Q: How can a binder grip a surface where hydrophobic side chains lie among lysines and glutamates, whose charges are costly to take out of water? That is the problem at this site on a DUF1499 domain-containing protein from Myxococcia.

The target is: MTTSSCTTASDSARSKPIPKLLPCSDSPNCVSSDSPPGSHFVAPLVIEGSPKVAWATLVEKVSKWPRTEIVSEGKDALSLECRSSFFRFVDDVQVQLRASEGVIAVRSASRVGYTDFGVNRSRVEELRSELQKAGVVR

The starting binder, a nanobody, is: DVQLVESGGGVVQPGGSLRLSCVASGYTGSFLFMGWYRQAPGKEREKVAHIFLSGSTDYADSAKGRFTISRDESKNTVYLQMNSLRPEDTAAYYCRARFFGSIESYWGQGTLVTVSS

The two are predicted to dock like this:
Amino acid sequence: MTTSSCTTASDSARSKPIPKLLPCSDSPNCVSSDSPPGSHFVAPLVIEGSPKVAWATLVEKVSKWPRTEIVSEGKDALSLECRSSFFRFVDDVQVQLRASEGVIAVRSASRVGYTDFGVNRSRVEELRSELQKAGVVR
Amino acid sequence: DVQLVESGGGVVQPGGSLRLSCVASGYTGSFLFMGWYRQAPGKEREKVAHIFLSGSTDYADSAKGRFTISRDESKNTVYLQMNSLRPEDTAAYYCRARFFGSIESYWGQGTLVTVSS
């Protein structure tokens, strides 16, 4: 009757403190693995092997990106600012470990402007490639 | 309760060397990373170096070739060897640590480095 709902709600409540990825605006300068299918969608990073190892590897890779700073932290989550040296643009990157789903969720978006010339999608796909070469995502 | 305690700061002449230490206590898990940051008077805090769980390292351009970050794998201890020091290296140096499963980085109280002739 009601007891199974309580169990489900309890599991949901424990998983909800992790910040959700911000939705994309209409501008074509944002991609997110939480976006519905379409021009804003990018596949999540599908973990191969240990989630802890995949997360640690991702944190190392993004920390070494040029002109990139970790600006916000949460449990199993990071927000980064990536600055262009040429146009002084700032792009925001969010990554979130979702170990129970076997993925790392990712969003990359420009703060200003309309078009990003594919930069945000390219950033995510380059990260995927680096993690694939490291053997921690497929 | 996690605490980071820095030591090794002091006054040194240009061209000199110092070794900073940072001991993390109150946590028994693994680092995701540890590192050193610095803040000179009137400036924003900036990264100097990181060391990651893998043992890989990363350096700010201003530190490359002169500073070396390392860790003692038997302890939660990180070092910064600073060689060929310059007056522009004068700053408060802060240790930072991020542990797997933590909700935030931890910071030390800082150790002052003064490079002057």

A: Every structure and outcome here is computed, and none is measured. Numbering runs sequentially along each chain, not by an antibody scheme.

The target presents a helical face from K52 to K64, beside a strand carrying E73. In the starting model, the binder's L32, F52 and F100 rest on the helix, while its R96, R98 and S105 gather around target E73. Each trial is compared with the baseline, the best design so far.

Q: Does L32F make the binder less effective?

A: Yes, it is predicted to be far less effective. In CDR1, L32 sits against target W55 and A56, whereas the phenylalanine variant has no reliable pose. The rigid ring may be too bulky for that spot.

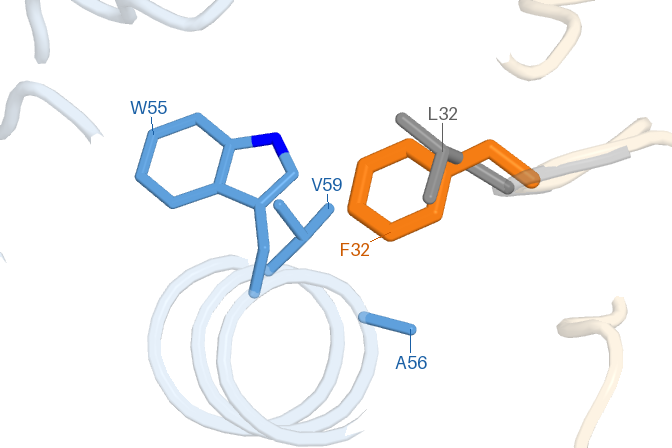
L32F is laid onto the earlier pose, with the old side chain gray, the new one orange, and target W55, A56 and V59 blue. Each close-up shows one of several predicted models, with close polar atoms joined by dashes; the text counts only contacts that most of the models share.

Q: Would G101T make the binder better?

A: Probably not; it looks far worse. G101 in CDR3 only grazes target K75, yet with threonine the binder cannot be placed with any certainty. Perhaps the loop needs glycine's backbone freedom.

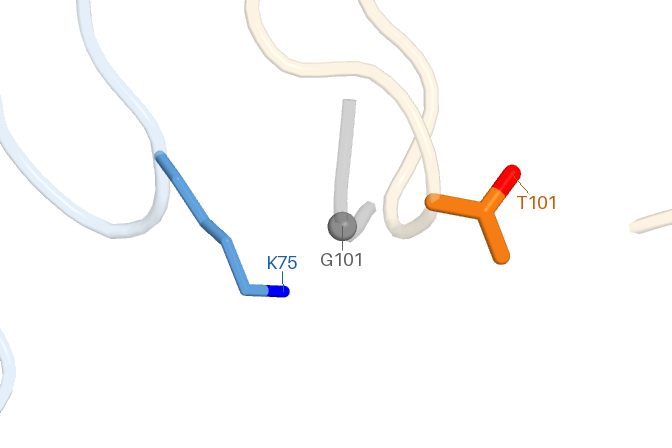
G101T is overlaid on the earlier pose near target K75.

Q: How does T57I affect the thermodynamic favourability of binding?

A: It goes down sharply in the prediction. The binder's T57, in CDR2, hardly reaches target K64, and the variant has no dependable pose. So faint a contact does not explain the loss.

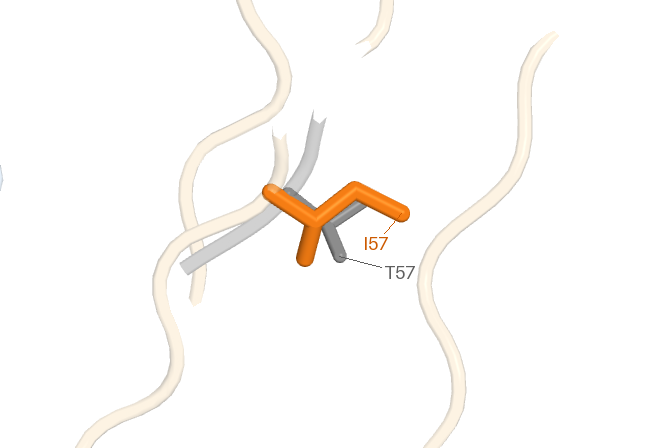
T57I is laid onto the earlier pose, with no target residue close enough to draw.

Q: What is the net effect of making F33L, F52K and R96T together?

A: A large net loss in predicted binding. In the baseline, F33 lies against target V59 and I70, F52 covers target E60, S63 and K64, and R96 forms a salt bridge with target E73. With both rings and the arginine replaced, no clear binding mode emerges, and no single mutation can take the blame.

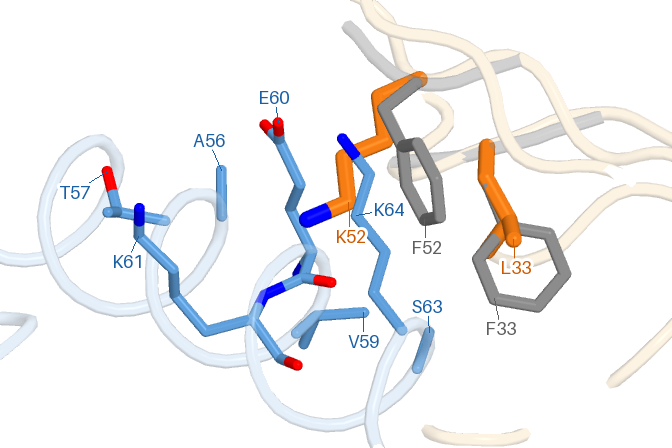
F52K and F33L are overlaid on the earlier pose near target residues including V59, E60, S63 and K64.

Q: Is binding enhanced by F52H?

A: No, it is predicted to be greatly diminished. In CDR2, F52 spreads across target E60, S63 and K64, but histidine leaves the pose uncertain. Its smaller, more polar ring may cover the carbon portions of those side chains poorly.

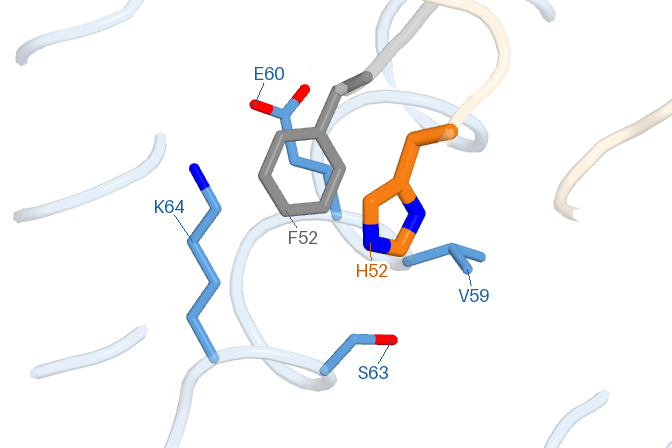
F52H is shown with target V59, E60, S63 and K64.

Q: Is R98V predicted to improve on the baseline?

A: No, it is a step backward, so the starting design remains the baseline. In CDR3, R98 lies along target E73, pairs with its charge and hydrogen-bonds to the backbone of target G74. Valine keeps only the packing against E73, and may be too short to offer much in exchange for the polar contacts.

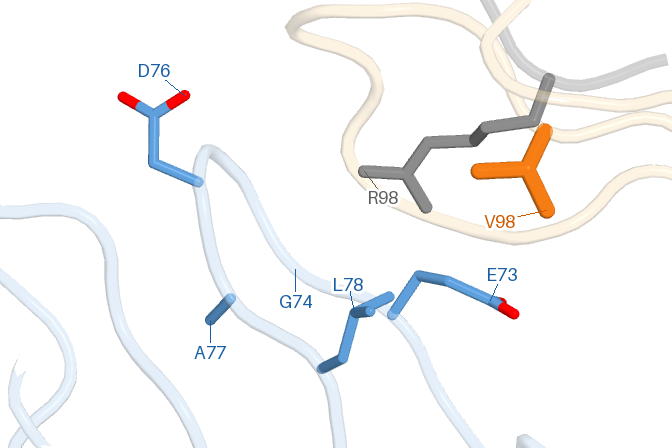
R98V is shown with target residues including E73, G74 and L78.

Q: Does F52Y make the binder less effective?

A: No, it is predicted to be more effective, and F52Y enters the baseline. Tyrosine covers target E60, S63 and K64 as phenylalanine does. Elsewhere, binder L32 gains contact with target V59, and binder R98 with target L78. Keeping the six-membered ring while adding a hydroxyl may suit these polar surroundings and let the binder sit more snugly.

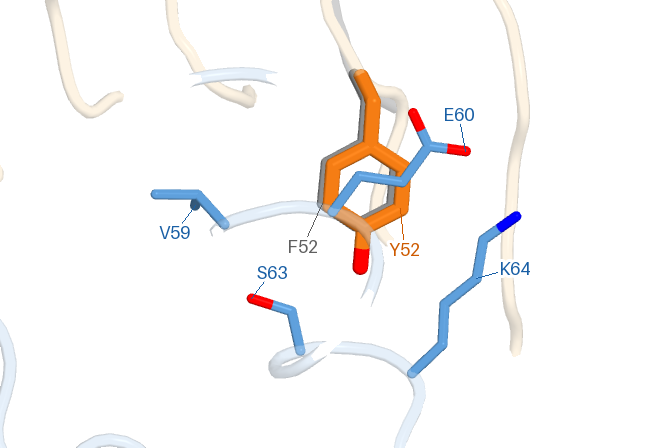
F52Y is shown with target V59, E60, S63 and K64.

Q: Would S105R make the binder better?

A: Probably not; it looks far worse. S105 in CDR3 hydrogen-bonds to target E73 through both backbone and side chain. Arginine substitutes a salt bridge, but binder F33 loses target V59 and I70, and binder S30 loses a hydrogen bond to target K52. Accommodating the long side chain may shift the whole binder.

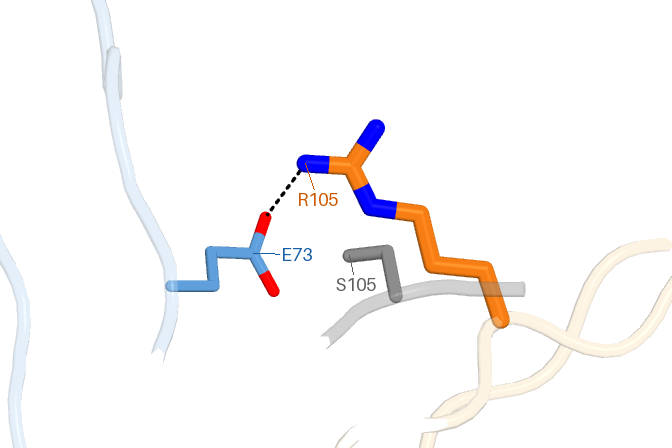
S105R is shown with target E73.

Q: How does R98L affect the favourability of binding?

A: It goes up in the prediction, and R98L is carried forward. Arginine's salt bridge to target E73 and hydrogen bond to target G74 disappear, and leucine only brushes target V59, E73 and L78. Those contacts alone do not explain the gain. Leucine may be cheaper to bury than arginine while reaching farther than valine, though valine's result comes from an earlier baseline.

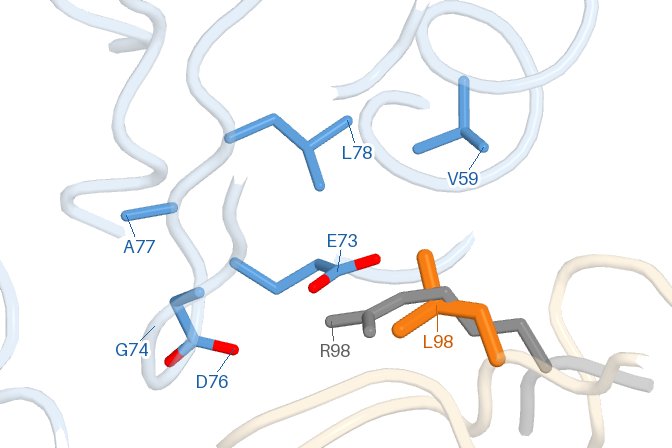
R98L is shown with target residues including V59, E73, G74 and L78.

Q: What is the net effect of S56R, D58N and S105K?

A: A large net loss in computed binding. In the baseline, S56 hydrogen-bonds to target E60 and K64, D58 rests against that same lysine, and S105 hydrogen-bonds to target E73. The variant has no trustworthy pose. Longer side chains and added positive charge near the target's lysines are plausible causes, but the mutations' effects cannot be separated.

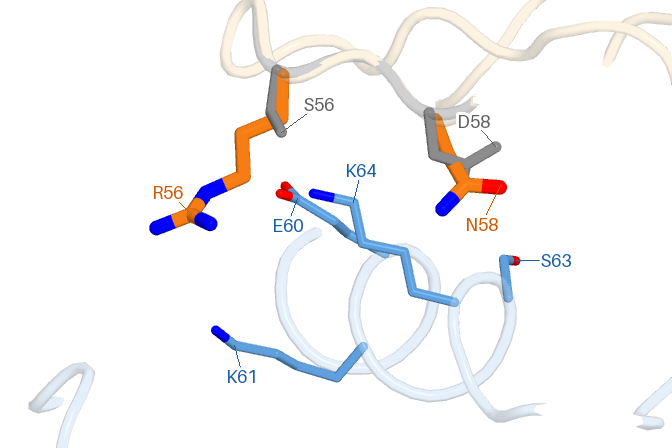
S56R and D58N are laid onto the earlier pose beside target E60, K61, S63 and K64.

Q: Is binding enhanced by S30D, L53Y and S102A together?

A: Yes, it is predicted to be enhanced, and all three join the baseline. In CDR1, S30 has no lasting contact, whereas D30 forms a salt bridge with target K52. In CDR2, L53 skims target A56, whereas Y53 lies against both K52 and A56 on the target. In CDR3, A102 stays at the fringe of target G74, K75 and D76, like the serine it replaces.

Binder L98 also settles against target E73, and binder F100 trades target W55 and L97 for A56. The new contacts around target K52 may account for the gain, but no mutation is tested alone.

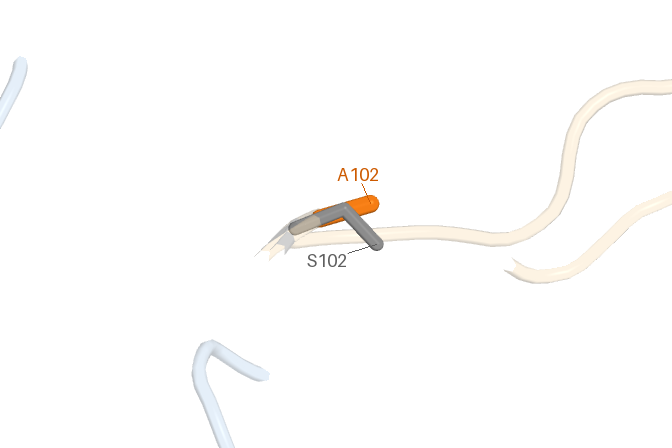
S102A is shown with no target residue close enough to draw.

Q: Is the combination of L32M, Y52F and I103F predicted to be an improvement?

A: No, it is a step backward. Binder L32 contacts target W55, A56 and V59, while methionine keeps only W55. The ring at binder position 52 retains its partners, and F103 in CDR3 leans on target K75 as isoleucine does. Thinner helix packing and the reversal of F52Y may both contribute.

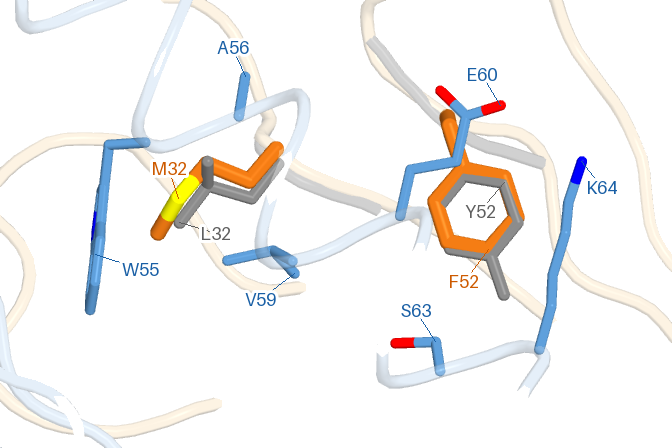
Y52F and L32M are shown with target W55, A56, V59, E60, S63 and K64.

Q: Does T57E make the binder less effective?

A: No, it is predicted to be about equally effective, and the baseline keeps threonine. Either side chain scarcely meets target K64, so the added negative charge gains no salt bridge.

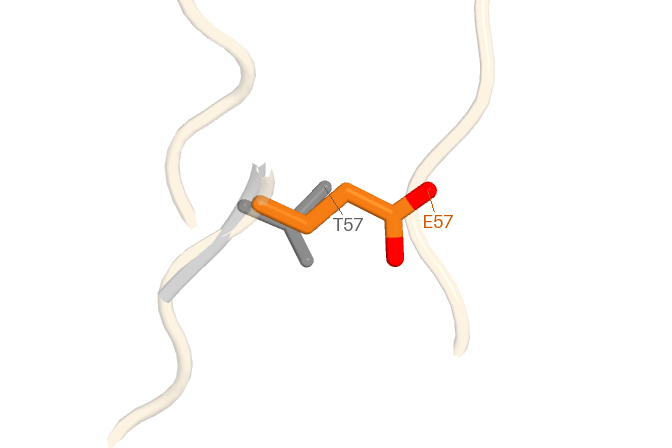
T57E is shown with no target residue within drawing range.

Q: Would T57P make the binder better?

A: Probably not; it looks essentially unchanged and is not kept. Proline has the same glancing contact with target K64. The contacts do not reveal why glutamate and proline are tolerated here while isoleucine fares so badly in the starting design.

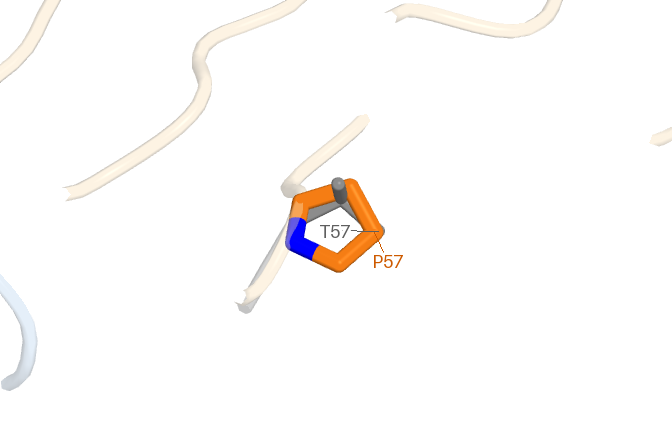
T57P is shown with no target residue near enough to include.

Q: How does I103P affect the favourability of binding?

A: It is about the same in the prediction, so I103 stays. Isoleucine rests on target K75, while proline only skims target E73, G74 and K75. That packing may be worth little, or a stiffer loop may offset its loss.

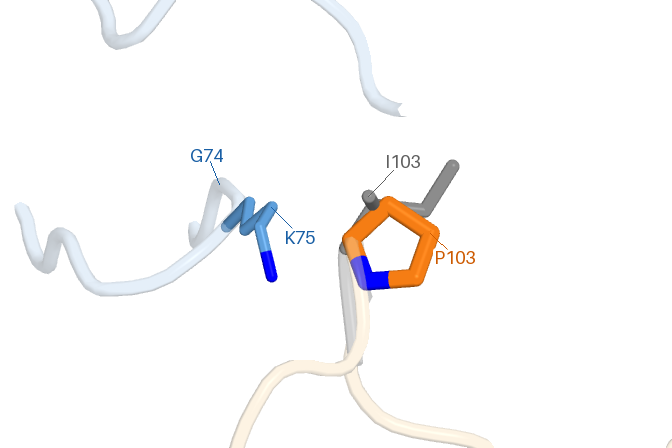
I103P is shown with target G74 and K75.

Q: Which design comes out best overall?

A: The one carrying S30D, F52Y, L53Y, R98L and S102A, which is predicted to bind far better than the start, with a confidently modelled interface.

Its sequence is: DVQLVESGGGVVQPGGSLRLSCVASGYTGDFLFMGWYRQAPGKEREKVAHIYYSGSTDYADSAKGRFTISRDESKNTVYLQMNSLRPEDTAAYYCRALFFGAIESYWGQGTLVTVSS

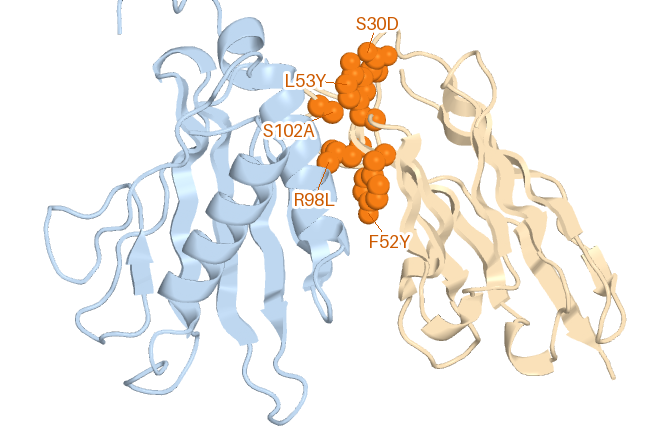
The whole final complex shows the target in pale blue and the binder in pale orange, with side chains that differ from the start as orange spheres.

Q: What does this target want from a binder?

A: The predictions favour fitted hydrophobic packing, edged with polar partners. On the binder, that means leucine at 32 against target W55, A56 and V59, tyrosine at 52 over target E60, S63 and K64, and leucine at 98 beside target E73. Binder F33 covers target V59 and I70, while binder Y53 and F100 meet target K52 and A56.

Around that core, binder D30 pairs with target K52 and binder R96 with target E73. Small serines supply hydrogen bonds, from binder positions 54 and 56 to target E60 and from 105 to target E73, and the framework's K47 bonds to the backbone of target S63. The support for D30, Y53 and A102 applies only to the group.

The predictions disfavour phenylalanine at binder position 32, histidine at 52, isoleucine at 57, valine at 98, threonine in place of G101 and a long, positive side chain at 105. They also suggest judging a salt bridge by what happens around it, since a design can gain one and worsen, or lose one and improve.